Antibody Fv substitutions against a STAS/SEC14 domain-containing protein

The site on this STAS/SEC14 domain-containing protein from Bacteroidota is largely helical and sets leucines among lysines, glutamates and an arginine. A binder must cover nonpolar surface while accommodating charges of both signs. All structures and binding outcomes here are computational estimates, and none has been measured.

Target sequence: MSIINDRDFPIVFVNIAHDTQEEHNHAEDLKEFEKLVSRHEKFVLINEGGSPDREYKHNREETKMVNNFMRRNRAKLKEFAVAMIHIEPSSLKRLAFKPFHHIFEKFWGMKLAFVSDRAEAVHLANSLLRLEKE

Starting Fv: VH: QVQLQESGPGLVKPSQTLSLTCSFSGFSLSTSGDEVGWIRQPSGKGLEWLAYINHNDKKYYNPSLKSRLTISKDTSKNQVSLKITSVTAADTAVYFCARGVEYIFDYWGQGTLVTVSS VL: DIQMTQSTSSLSASVGDRVTITCRASQRIYNDVAWYQQKPGKAVKLLIYYASKLRSGVPSRFSGSGSGTDYTLTISSLQQEDFATYFCQQAYDPVVTFGQGTKLEIK

This is the structural model for those sequences.
């Protein structure tokens, strides 16, 4: 099952939580992501599942795959990946993650934002996309 | 097209309450992550942020002015209002409303001059 | 509050010049910086956001850079229409603050 849902492009839903416990094909996931950035159209990612802590905890093999992906795609990410919006209902957790946003942004080249629910995420995604185009 | 327009009294006497209205079109505070804020500029001086309100009716105020400020919205009319109590000559300025996204103001009104004079 | 300082209040330049306007934050703000242009009789215009992202429709002669506490706006070849006042703004903290402004004048 794909962790990337681009049916509503330029709003792209991801579910990173499904990656943490099961064997899955990380190469195929990154290949799908590479197809996304290669559209050369601006988009926003919305993560419905998973903690930012899990995003930053990769084994060495996964880290090498991600680093190789970044070497190939950093310029495209900086230009077309507008933001990653994480849905986190807990206001205390949203505040606690704020210091980590700069590390994410520096590595991925996209804005990191936290919202409380899906409706807020979609609203913010549309606002950020308008900022990029208007 | 996104447009914002300020309206206000032009002239206000000291100690009175200044009331401002921002009427906007091309977006809605009920359906986006947008904010509407107020910024003022005294003649020949810089920009001073006053307040903003988001779609969830969360309100943020400049701490140095908080006791005198009230921001509100009327989503059905696409309007945001600001009141400033107990005005003095120091409140004489051009007042702008602006749309914000993550505290970045991407569209501004033309501004309205308010003069506080006895 | 996070203070934003534009140490130069006025700058004279000629058409074709390369112009750099600086802004310093009182603490690290992680590239959450916007730059605005203000001309008399016109609405304030957003030029740059997130320190270096050019707003759609803004000429490519405008660019932003910086990190930590020090940020700059650069106009690579000044045009007649670029004579205006320029403000930086931090967007890191909900208590929004602007720099004092730098007026760019014709020499």
């Amino acid at each position: 099952m794909s962790i990337i849902n681009d049916r509503d492009f330029p709003i792209v839903f991801v579910n990173i939580a499904h990656d943490t416990q099961e064997e899955h094909n990380h190469a195929e996931d990154l290949k799908e992501f590479e197809k996304l950035v290669s559209r050369h159209e601006k988009f926003v990612l919305i993560n419905e599942g998973g903690s930012p802590d899990r995003e930053y905890k990769h084994n060495r093999e996964e880290t090498k795959m991600v680093n190789n992906f970044m070497r190939r795609n950093r310029a495209k990410l900086k230009e077309f990946a507008v933001a990653m919006i994480h849905i986190e209902p807990s206001s205390l957790k949203r505040l606690a993650f704020k210091p980590f946003h700069h590390i994410f942004e520096k590595f991925w080249g996209m804005k990191l934002a936290f919202v409380s629910d899906r409706a807020e995420a979609v609203h913010l995604a549309n606002s950020l996309l308008r900022l990029e185009k208007e | 097209q996104v447009q914002l327009q300020e309206s206000g009294p032009g002239l206000v006497k000291p100690s009175q309450t200044l009331s401002l209205t921002c009427s906007f079109s091309g977006f809605s505070l009920s359906t986006s992550g947008d904010e509407v804020g107020w910024i003022r500029q005294p003649s020949g001086k810089g920009l001073e942020w006053l307040a903003y309100i988001n779609h969830n009716d969360k309100k943020y105020y400049n701490p140095s002015l908080k006791s005198r400020l009230t921001i509100s919205k009327d989503t059905s009319k696409n309007q945001v209002s600001l009141k400033i109590t107990s005005v003095t000559a120091a409140d004489t300025a051009v007042y702008f409303c602006a749309r914000g996204v993550e505290y970045i103001f991407d569209y501004w009104g033309q501004g309205t001059l308010v003069t506080v004079s006895s | 509050d996070i203070q934003m300082t534009q140490s130069t209040s006025s700058l004279s330049a000629s058409v074709g010049d390369r112009v750099t306007i600086t802004c310093r934050a009182s603490q690290r703000i992680y590239n959450d910086v916007a730059w605005y242009q203000q001309k008399p009789g016109k609405a304030v215009k957003l030029l740059i956001y997130y320190a270096s992202k050019l707003r759609s429709g803004v000429p490519s002669r405008f660019s932003g850079s910086g990190s930590g506490t020090d940020y700059t706006l650069t106009i690579s070849s000044l045009q007649q229409e670029d004579f205006a006042t320029y403000f930086c703004q931090q967007a890191y903290d909900p208590v929004v603050t602007f720099g004092q402004g730098t007026k760019l004048e014709i020499k």

Binder residues are labelled heavy or light and numbered sequentially along each chain, not by an antibody scheme. Each step modifies the baseline, the best design so far, and is compared with it.

The first step, heavy G33T in CDR-H1, is predicted to bind worse. The glycine backbone hydrogen-bonds to target H123 and S127, whereas the threonine variant cannot be placed reliably. So close an approach to the helix probably leaves little room for a side chain, and glycine stays.

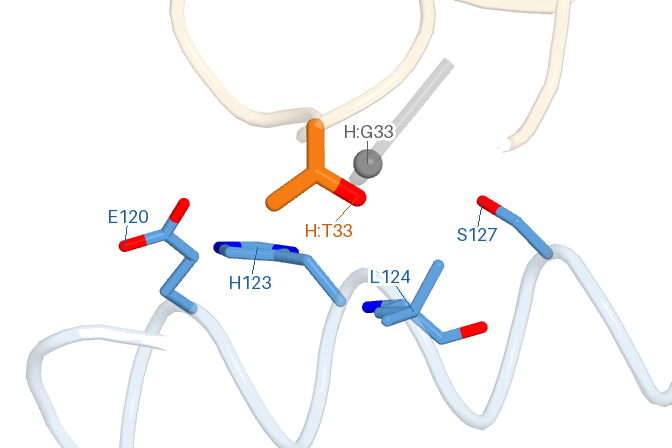
Heavy G33T near target H123 and S127, with the old residue gray, the new one orange and target residues blue. Dashes in these pictures mark polar contacts in a single prediction; the discussion ignores those that don't recur across predictions.

With heavy E102L in CDR-H3, the modelled interface improves greatly. Glutamate rests against target L124, while leucine also reaches L128 and K111, and heavy R99 gains packing against target R130. A nonpolar side chain plausibly suits these leucines and avoids the cost of partly burying a charge. This variant becomes the baseline.

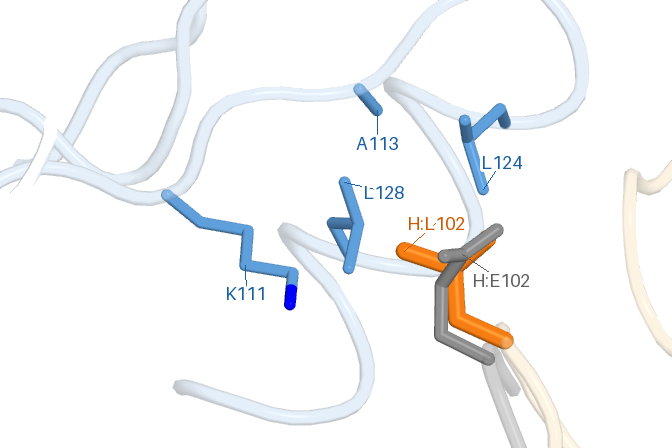
Heavy E102L with target K111, L124 and L128.

Light R55H in CDR-L2 is strongly disfavored by the calculation. Arginine lies against the target's terminal E134 and hydrogen-bonds to its backbone. The variant has no dependable binding geometry, perhaps because histidine is shorter and mostly neutral, and it is dropped.

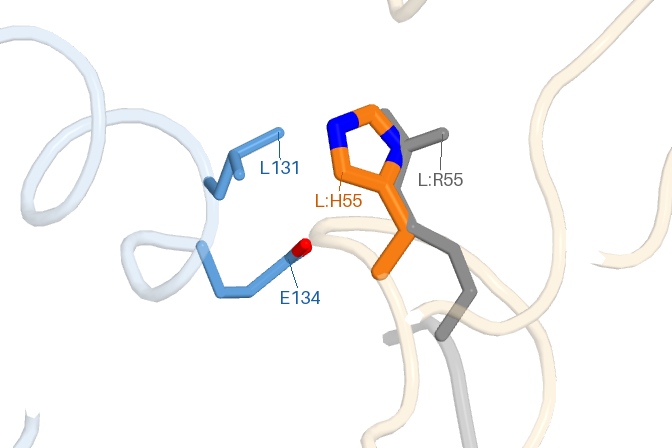
Light R55H beside target L131 and E134.

Combining heavy R99N in CDR-H3 with light R55M makes predicted binding much weaker. Heavy R99 forms a salt bridge with target E134 despite lying close to the positive target R130, so two arginines that engage E134 disappear together. The variant has no well-defined pose and is discarded, with neither substitution's share established.

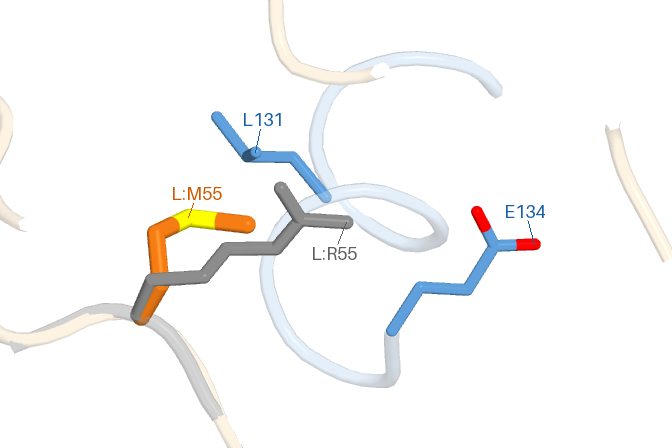
Light R55M overlaid on the baseline pose, with target L131 and E134.

Light R55D is computed to be highly unfavorable. Aspartate cannot donate arginine's hydrogen bond to the backbone of target E134, and that acidic chain end may repel it. No credible complex emerges, and the baseline stands.

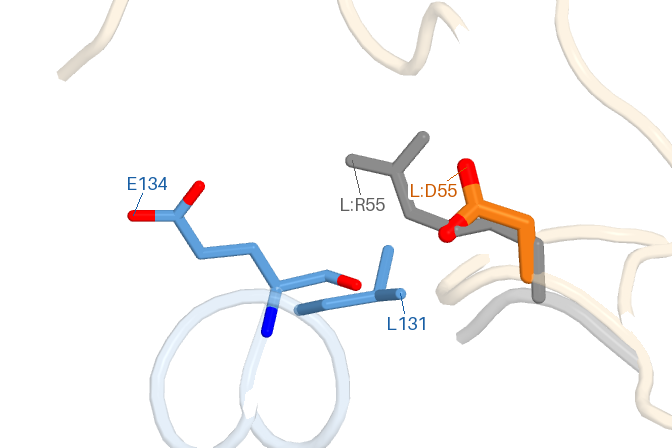
Light R55D superimposed on the baseline pose near target L131 and E134.

Heavy L102S with light Y92F in CDR-L3 is predicted to bind far worse. The leucine contacts target K111, L124 and L128, while the tyrosine only grazes target K98. Loss of leucine's packing is therefore the likelier cause, although the paired change and an uncertain pose leave this unproven. Neither substitution is kept.

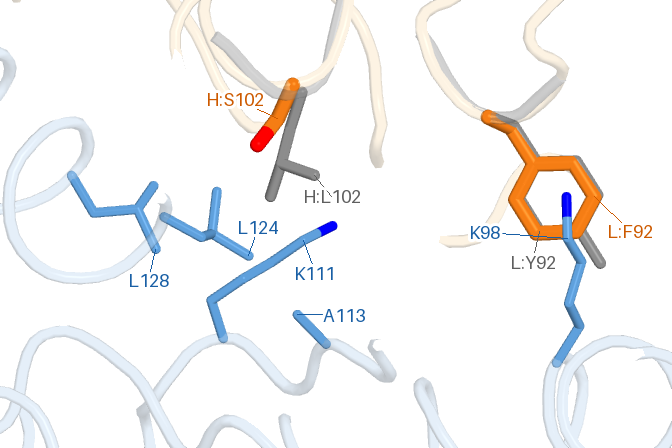
Heavy L102S and light Y92F on the baseline pose, with target K98, K111, L124 and L128.

Heavy T31P in CDR-H1 with heavy Y103Q in CDR-H3 is favored by the calculation. Threonine's backbone hydrogen bond to target H123 gives way to proline packing on the same residue, and heavy H55 and N56 gain hydrogen bonds to target E120. Heavy position 103 has no persistent target contact before or after. Proline may stiffen its loop usefully, but the two effects cannot be separated. Both substitutions enter the baseline.

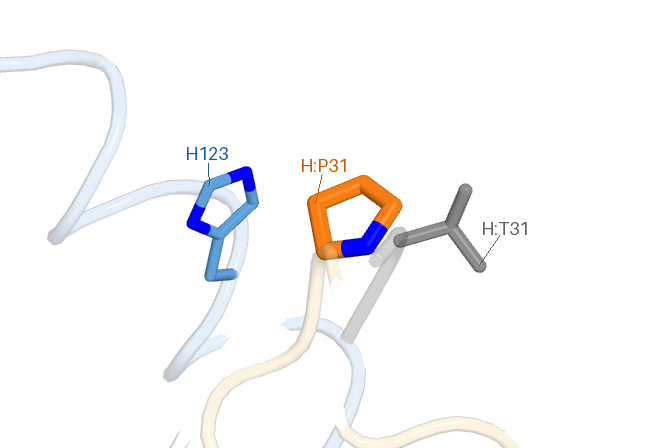
Heavy T31P next to target H123.

When heavy V101L in CDR-H3 accompanies light D32Y in CDR-L1, the modelled interface deteriorates sharply. Valine sits against target S127 and L128, and aspartate forms a salt bridge with target K111, though near the like charge of target E105. Crowding, loss of the bridge or both could explain why the variant finds no settled position. It is set aside.

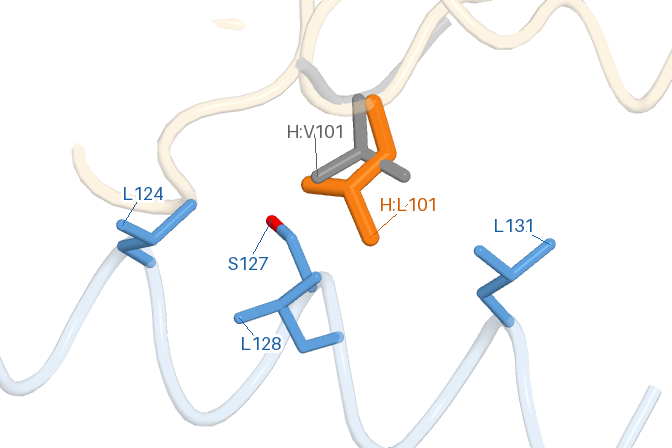
Heavy V101L laid over the baseline pose, with target S127, L128 and L131.

Heavy P31V and D34H in CDR-H1, together with light Y49F in the framework, give much weaker predicted binding. In the baseline, proline contacts target H123, aspartate bonds to target S127 and R130, and tyrosine hydrogen-bonds to target E132. The polar losses may matter most, but there is no trustworthy pose to examine. All three are dropped.

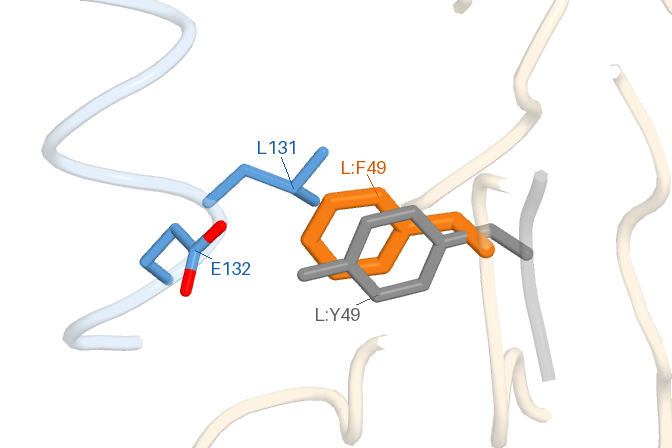
Light Y49F with target L131 and E132.

Heavy G33E is strongly disfavored by the calculation. Glutamate packs against target E120, H123 and L124, but gives up glycine's backbone hydrogen bonds and brings its charge close to that of E120. Heavy P31 gains a backbone bond to target H123, while heavy D34 loses its backbone bond to target S127 and heavy H55 its bond to target E120. As with threonine, a side chain appears to obstruct the loop's approach, so glycine remains.

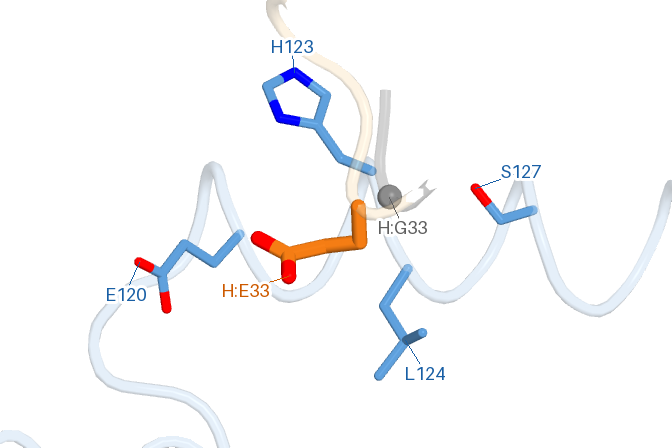
Heavy G33E among target E120, H123, L124 and S127.

Light R55L is predicted to bind worse. Leucine only brushes target L131 and E134, and the hydrogen bond to the E134 backbone is lost. Nonpolar contact alone seems a poor replacement, and the baseline is unchanged.

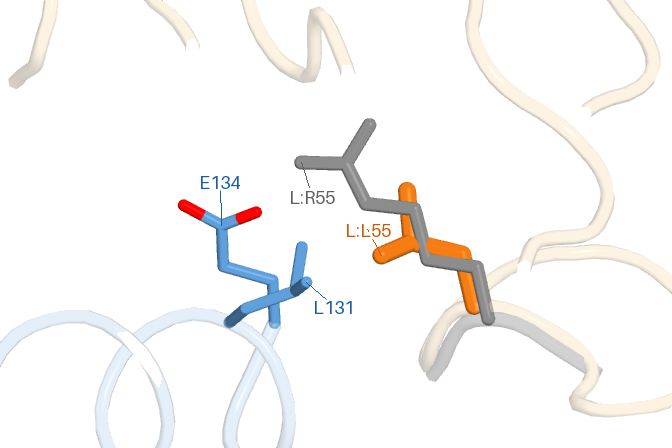
Light R55L near target L131 and E134.

Heavy V101M is computed to be very unfavorable. Valine's fit against target S127 and L128 is replaced by a complex that cannot be modelled with confidence. Together with the earlier pair containing heavy V101L, this suggests limited room for a longer side chain. Valine is retained.

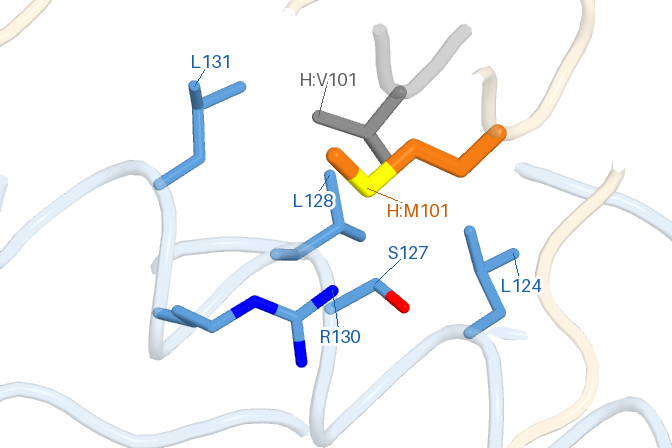
Heavy V101M with target L124, S127, L128, R130 and L131.

With heavy H55L in CDR-H2, heavy Y107R in CDR-H3 and light R55K, predicted binding is stronger. Lysine keeps the hydrogen bond to the backbone of target E134, adds one to that of target L131 and packs against this leucine. Heavy D106 also gains a salt bridge with target R130. Neither new heavy residue contacts the target steadily, so heavy H55's bond to target E120 and heavy Y107's packing on target E134 vanish. Heavy N56 likewise releases target E120, and heavy P31 leaves target H123. The gains apparently outweigh these losses, though no single substitution can be credited. All three join the baseline.

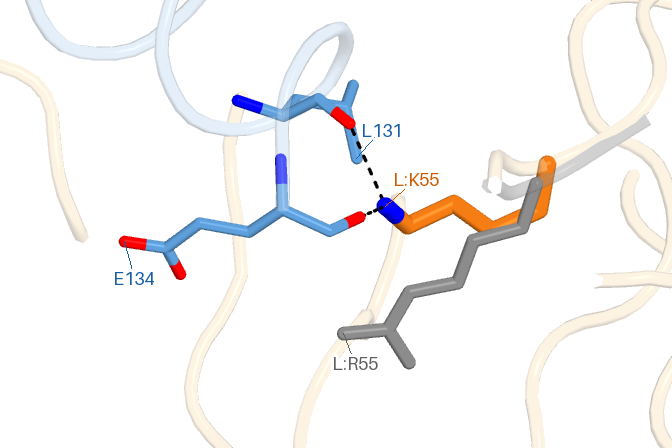
Light R55K alongside target L131 and E134.

Heavy D34L, light Y30Q in CDR-L1 and light Y49F are together disfavored by the calculation. Leucine only skims target S127 and R130, where aspartate makes hydrogen bonds and a salt bridge. Glutamine still contacts target H102, and phenylalanine keeps its packing on target L131 and E132 but cannot hydrogen-bond to E132. Light Y92 trades its contacts with target K98 for a bond to target H102. New contacts from heavy V101 to target L131 and from light S56 to the backbone of target K133 seem insufficient to offset the polar losses, and the variant is not kept.

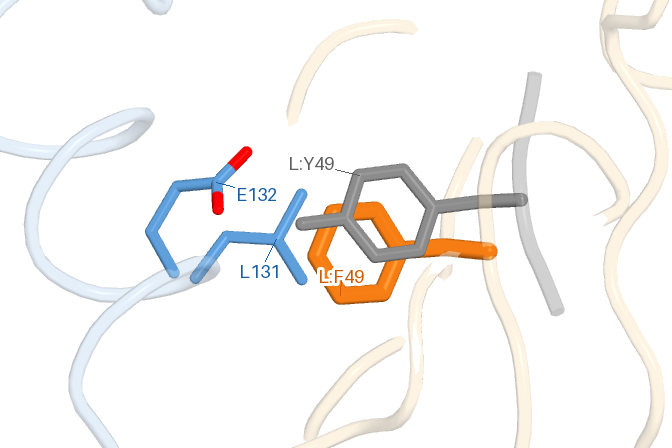
Light Y49F beside target L131 and E132.

The best design overall carries heavy T31P, H55L, E102L, Y103Q and Y107R with light R55K. Its interface is modelled with confidence, and it is predicted to bind far better than the start.

Final Fv: VH: QVQLQESGPGLVKPSQTLSLTCSFSGFSLSPSGDEVGWIRQPSGKGLEWLAYINLNDKKYYNPSLKSRLTISKDTSKNQVSLKITSVTAADTAVYFCARGVLQIFDRWGQGTLVTVSS VL: DIQMTQSTSSLSASVGDRVTITCRASQRIYNDVAWYQQKPGKAVKLLIYYASKLKSGVPSRFSGSGSGTDYTLTISSLQQEDFATYFCQQAYDPVVTFGQGTKLEIK

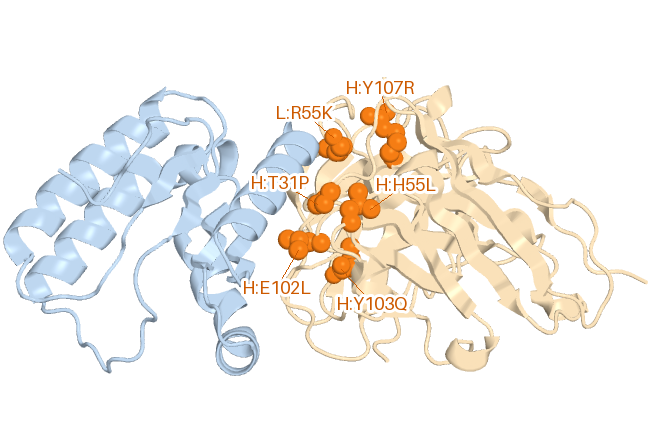
The final complex, with the target pale blue, the binder pale orange and side chains that differ from the start as orange spheres.

The predictions favor a nonpolar CDR-H3 center over target L124, L128 and L131, formed by compact heavy V101, heavy L102 and heavy I104. Of the retained substitutions, only leucine at heavy 102 is shown to help on its own. Beside this center, they favor glycine at heavy 33 and a long, positive hydrogen-bond donor, lysine or arginine, at light 55 to reach the target's terminal backbone.

The favored designs also pair heavy D34 with target S127 and R130, heavy R99 with target E134, light D32 with target K111 and light Y49 with target E132, although these positions are tested only in combination. The calculations argue against removing those polar partners, adding a side chain at heavy 33, lengthening heavy 101, making heavy 102 polar, or placing a neutral or acidic residue at light 55.